# Substitutions in a minibinder against a bacterial nucleotidyl transferase domain protein

Target, a bacterial polymerase nucleotidyl transferase domain-containing protein: MSAVPTLESEAIAKLCRAHGVSRLVIFGSAVRGDWDPATSDLDFLVEFHPSTPSLFGAYFNLKDGLEQLLGSPVDLVMARAMENPYFADSVAENSRVMYAA

Starting minibinder, 87 residues: SEEEMFKAKIKRLHKLAKKTNRALKKVKPGGPEAEKLSKKLERAKRKFARYMEIAKHEGFDDLYEMAAEFFEEVLDMIAEYRASLLQ

Predicted structure:
């Protein structure tokens, strides 16, 4: 049915705590069931704590950590992208919360 | 420095997008290879938008403008491909 990697909740939570994540949501093809390892990234929506000292470091270190953990390319979308109403509707319909602080 | 590393990431993504677009122009529009390549351009577009957001947050104004310019280039690449599907 799905070819997506196994999503270990404790390992993901550990990464989120290490990088100042307040919320991590998986969405898109991985949730819909049409994820293709040859062409698809694993899509995540991320919210960082406002006190994050370096967004650059937090973003790229989290992305690299998730890619190492999951063995697949990862696409991180920050919450401010939700200003696009079509994108926000798509995330709401096809998403699953992976971590919430 | 974080700014220098970020600049390198922005430039690397731009080179990848240009390479992807050149390959896209060499394959049959609408075919499976073209569709795979166009998805790579769509992902590059989204990554440039995120780089703009990060640059704006960090106050890296020159990098924001660089990423914005490259974002517009990728929009043009995608539009050109979509127009080729109407032929």

The site included a target helix bearing Leu55, Phe56, Tyr59 and Phe60, and the loop from Pro50 to Ser54 that led into it. Alongside lay the Asp75–Val77 strand and the stretch from Met78 to Phe87. The binder faced this surface with its first two helices.

All structures and binding effects described here were computed rather than measured. Each trial was compared with the template, meaning the best design up to that point, and all substitutions were in the binder.

## Charged positions on the second helix

Trial 1 combined K47Y and E53W. Binder Lys47 had been near the like charge of target Lys63, and Glu53 had rested against target Met78 and Arg80. Predicted binding was weaker. The variant could not be placed reliably on the target, so neither substitution could be singled out.

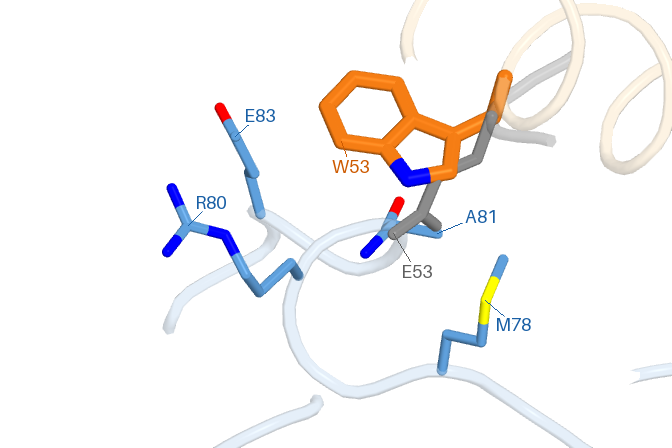
E53W near target Met78, Arg80, Ala81 and Glu83, with the old side chain in gray, the new one in orange and target residues in blue. In every panel, a dashed line is a polar contact in that particular model; some don't hold up in repeat predictions, and the text doesn't count them.

Trial 2 made E58D, shortening a glutamate that touched target Leu55 and hydrogen-bonded to the backbone of Leu55 and Phe56. The predicted gain was large, and the variant became the template. Asp58 kept those interactions and added contact with target Ser54, while binder Ile54 lost target Phe60. Backbone NH groups at the start of a helix are good partners for a carboxylate, and the shorter side chain probably capped the target helix with a better fit and less flexibility.

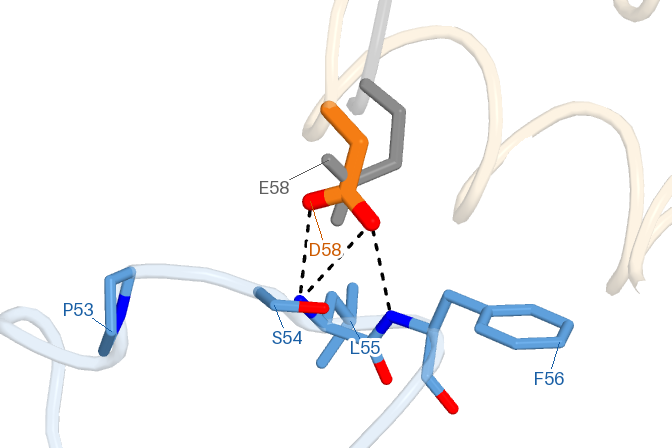
E58D beside target Pro53, Ser54, Leu55 and Phe56.

## Around target Leu55 and Phe56

Trial 3 paired E2L with I54V. Binder Glu2 had hydrogen-bonded to target Ser54 and touched Phe56, while Ile54 had lain among target Leu55, Phe56, Tyr59 and Met78. The predicted effect was strongly negative. No dependable model of the complex emerged; a lost hydrogen bond, reduced hydrophobic bulk or both may have been responsible.

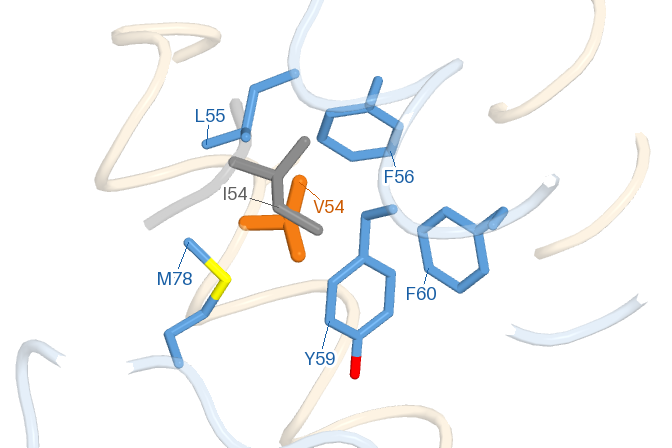
I54V among target Leu55, Phe56, Tyr59, Phe60 and Met78.

In trial 4, H57V replaced a second-helix histidine that leaned on target Leu55. A large predicted loss followed. Val57 still reached Leu55, binder Ile54 regained target Phe60, and binder Arg50 lost its hydrogen bond to target Tyr59. These shifts did not clearly explain so large an effect, although valine's low helix propensity may have contributed.

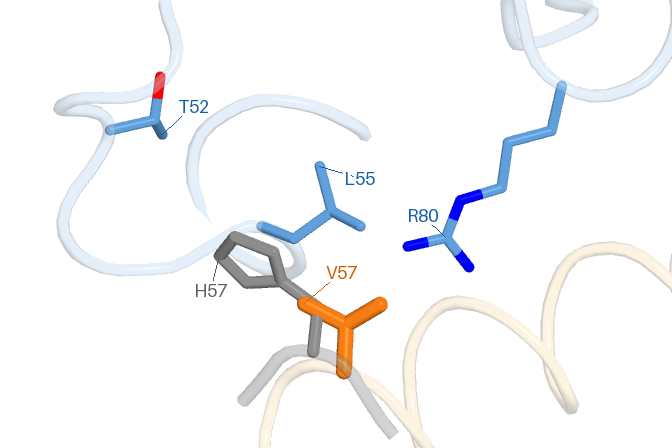
H57V with target Thr52, Leu55 and Arg80.

## The target strand and neighboring aromatic residues

Trial 5 introduced E2D and R50A. Binder Glu2 had contacted target Ser54 and Phe56. Arg50 had lain against target Tyr59, Leu76 and Val77, forming a salt bridge with Asp75 and hydrogen bonds to Tyr59 and the Leu76 backbone. Predicted binding was much stronger, and both substitutions were carried forward.

Asp2 retained only target Phe56, and Ala50 sat against target Tyr59 and Met78. Binder Arg46, Lys47 and Ala49 gained contacts with target Phe87, Asp75 and Arg80, respectively, while binder Ile54 lost Met78. Removing the bulky arginine may have let the second helix settle more favorably, but neither substitution was tested alone.

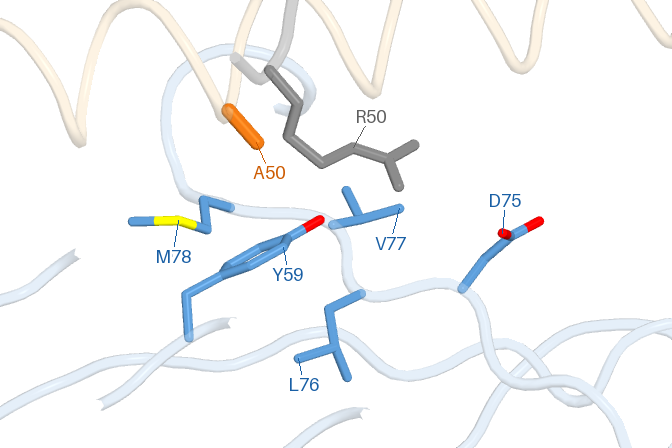
R50A facing target Tyr59 and Asp75 through Met78.

Trial 6 tested F6L on the first helix, where phenylalanine had touched target Phe56 and Phe60. Predicted binding was essentially unchanged, and the template kept Phe6. Leu6 reached only Phe56, and binder Ala49 and Glu53 lost their respective contacts with target Arg80 and the Ala79 backbone. A smaller hydrophobic residue apparently sufficed here.

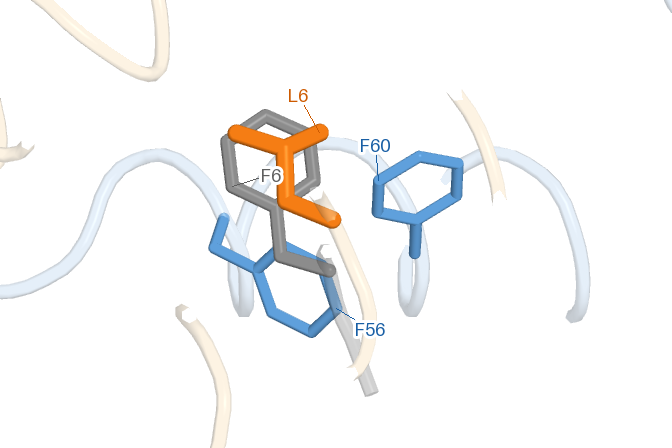
F6L next to target Phe56 and Phe60.

Trial 7, R43K, exchanged a second-helix arginine that formed salt bridges with target Asp43 and Asp75. The predicted effect was neutral, leaving the template as it was. Lysine made both bridges, which suggested that either positive side chain suited this acidic patch.

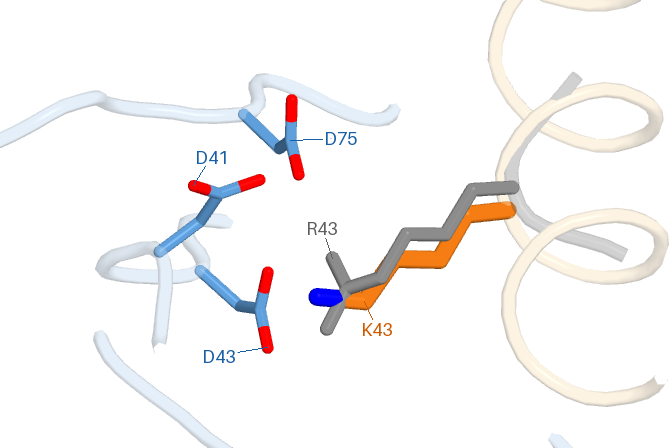
R43K with target Asp41, Asp43 and Asp75.

In trial 8, I54N put a polar amide where isoleucine had contacted target Leu55, Phe56 and Tyr59. Predicted binding was much weaker. Asn54 kept the first two contacts but lost Tyr59, and binder Glu53 lost its hydrogen bond to the target Ala79 backbone. The amide probably gave up water without finding polar partners in this hydrophobic patch.

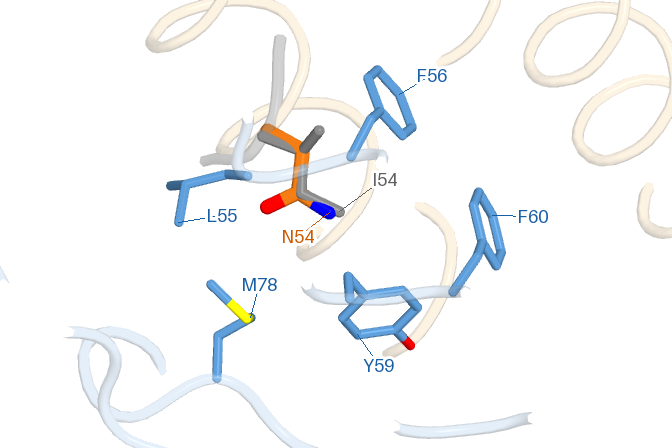
I54N among target Leu55, Phe56, Tyr59, Phe60 and Met78.

## The surface around target Met78

Trial 9 made R46K, at a second-helix arginine that lay against target Val77, Ala81 and Phe87. The result was a predicted loss. Lys46 found no lasting partner, and binder Ala49 and Ala50 lost target Arg80 and Met78, respectively. Binder Glu53 traded its bond to target Ala79 for a salt bridge with Arg80. Charge alone seemed insufficient, perhaps because arginine's reach and flat guanidinium group provided the packing.

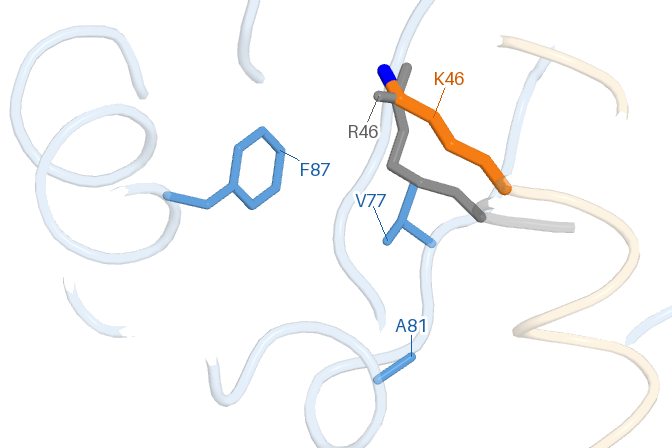
R46K near target Val77, Ala81 and Phe87.

Trial 10 reversed a charge with E53R. The glutamate had touched target Met78 and Arg80 and hydrogen-bonded to the backbone of Ala79 and Arg80. The predicted effect was negative. Arg53 preserved the packing but neither hydrogen bond, and binder Met5, Ala49 and Ala50 lost contacts, although Ile54 regained target Met78. Arginine cannot accept bonds from backbone NH groups, and it may also have been repelled by target Arg80.

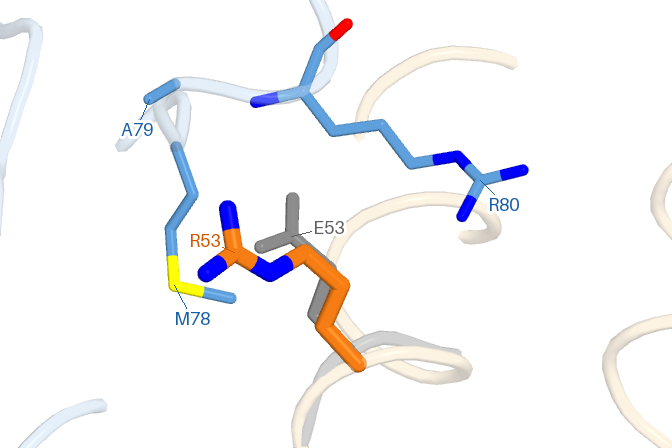
E53R beside target Met78, Ala79 and Arg80.

Trial 11 combined A50L and I54L. The alanine had contacted target Tyr59 and Met78, and the isoleucine target Leu55, Phe56 and Tyr59. Together the substitutions produced a large predicted loss. Both leucines kept those partners, but binder Phe6, Lys47 and Ala49 parted from target Phe60, Asp75 and Arg80, respectively. Extra bulk at position 50 or altered branching at 54 may have displaced the binder; the trial did not separate the two.

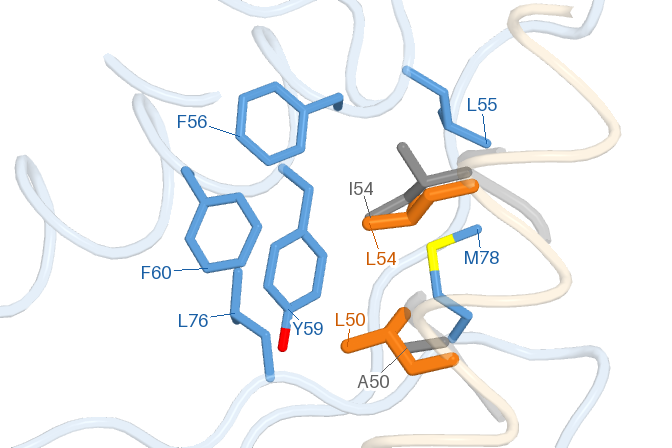
A50L and I54L with target Leu55, Phe56, Tyr59, Phe60, Leu76 and Met78.

## The start of the target helix and the interface rim

Trial 12 tested D58T. The aspartate had touched target Ser54 and Leu55 and bonded to the backbone of Leu55 and Phe56. Predicted binding was far weaker. Thr58 merely grazed Phe56, and contacts shifted elsewhere: binder Arg46 replaced Lys47 at target Asp75, while binder Ala49 and Phe71 replaced Arg46 at target Phe87. Loss of the helix cap was the likely cause.

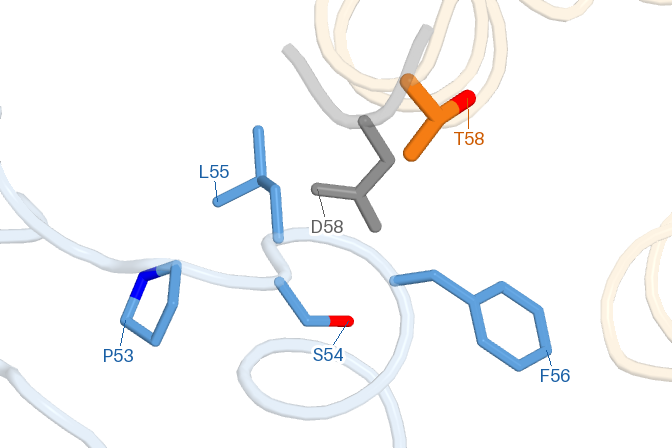
D58T beside target Pro53 through Phe56.

In trial 13, D58Q replaced the same capping aspartate with a longer, neutral side chain. This gave a predicted loss. Gln58 contacted target Ser54 and Phe56 but bonded only to the Leu55 backbone, and binder Met5, Ala49 and Glu53 also lost contacts. The amide appeared to supply only a partial cap.

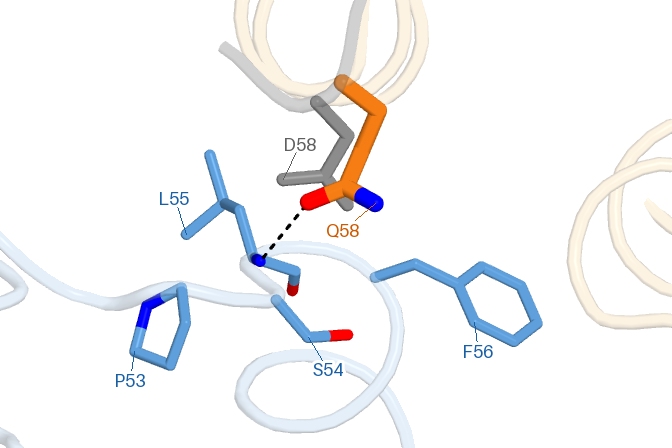
D58Q beside target Pro53 through Phe56.

Trial 14 made K45E on the second helix, where lysine had only brushed target Asn84. The predicted effect was positive, and Glu45 entered the template. Its contact with Asn84 was equally marginal, though binder His57 now touched target Thr52. Local contacts did not explain the gain; a better charge balance on this lysine- and arginine-rich helix was one possibility.

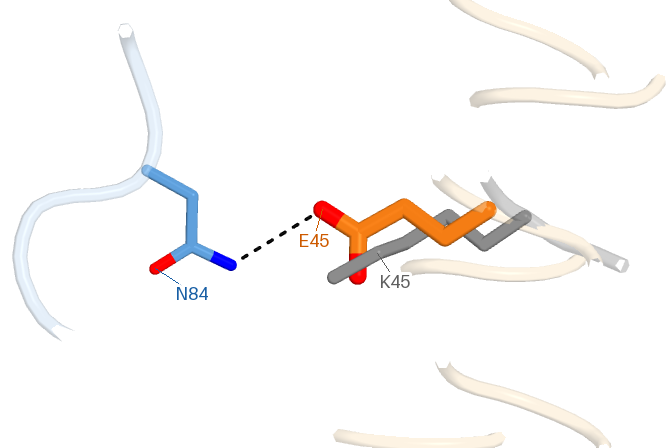
K45E near target Asn84.

Trial 15, D58K, reversed the charge of the aspartate bonded to the target Leu55 and Phe56 backbone. The predicted loss was large. Lys58 only skimmed target Ser54 and Phe56. Binder His57 gained target Ser54 but lost a hydrogen bond to the Pro50 backbone, and binder Arg43 added a salt bridge with target Asp41. Lysine could not accept the capping bonds and was probably disfavored at the partially positive end of the helix.

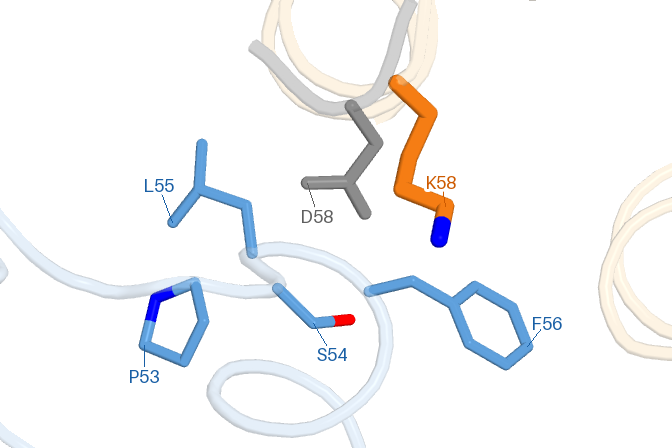
D58K beside target Pro53 through Phe56.

Trial 16 paired E45H with D58E. Binder Glu45 had been at the fringe of target Asn84, and Asp58 had capped the target helix. Predicted binding was weaker. His45 had no stable contact, and binder His57 lost its bond to target Pro50. Glu58 kept both backbone bonds and added a hydrogen bond to target Ser54. The result agreed with the earlier preference for aspartate, although removing Glu45 may also have mattered.

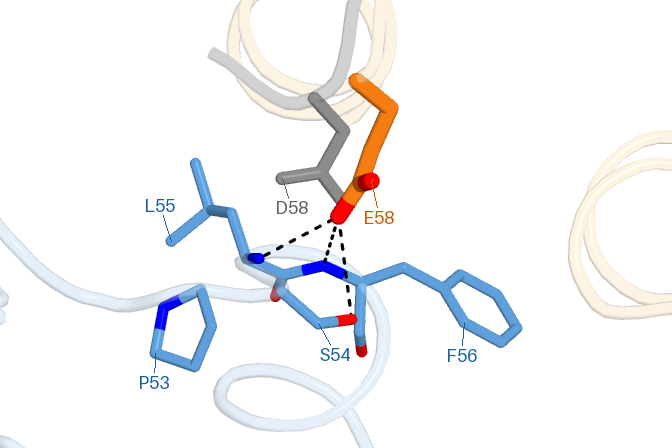
D58E beside target Pro53 through Phe56.

## The interface as a whole

The best design came from trial 14 and carried E2D, K45E, R50A and E58D. Its interface was modelled with confidence, and its predicted binding was much stronger than that of the starting design.

Final sequence: SDEEMFKAKIKRLHKLAKKTNRALKKVKPGGPEAEKLSKKLERAERKFAAYMEIAKHDGFDDLYEMAAEFFEEVLDMIAEYRASLLQ

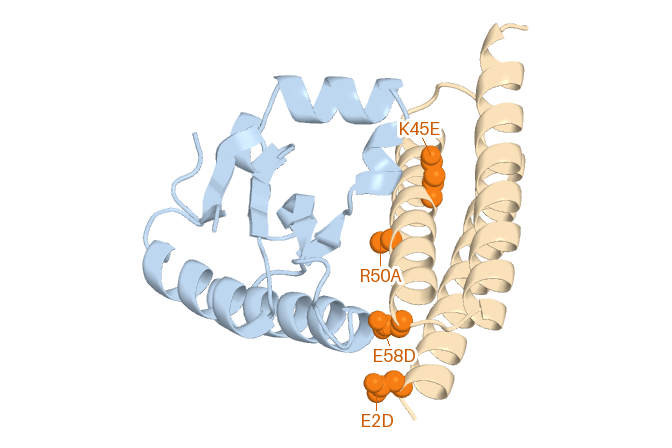
The final complex, with the target in pale blue, the binder in pale orange and side chains that differ from the start as orange spheres.

The predictions favored a binder whose second helix met the target backbone with two carboxylates: Asp58 at target Leu55 and Phe56, and Glu53 at target Ala79 and Arg80. Between them, they favored binder Ile54 in the hydrophobic patch, His57 beside the target loop and probably a small residue at 50, a position changed only in paired substitutions. Arginine was preferred at binder position 46, against target Phe87, and glutamate at the peripheral position 45. Binder position 43 accepted arginine or lysine, and position 6 phenylalanine or leucine.

The predictions disfavored longer, neutral or positive replacements for binder Asp58, along with asparagine at 54, valine at 57, arginine at 53, lysine at 46 and leucines at 50 and 54 together. A side chain's fit to its surroundings appeared to matter more than how many contacts it made itself.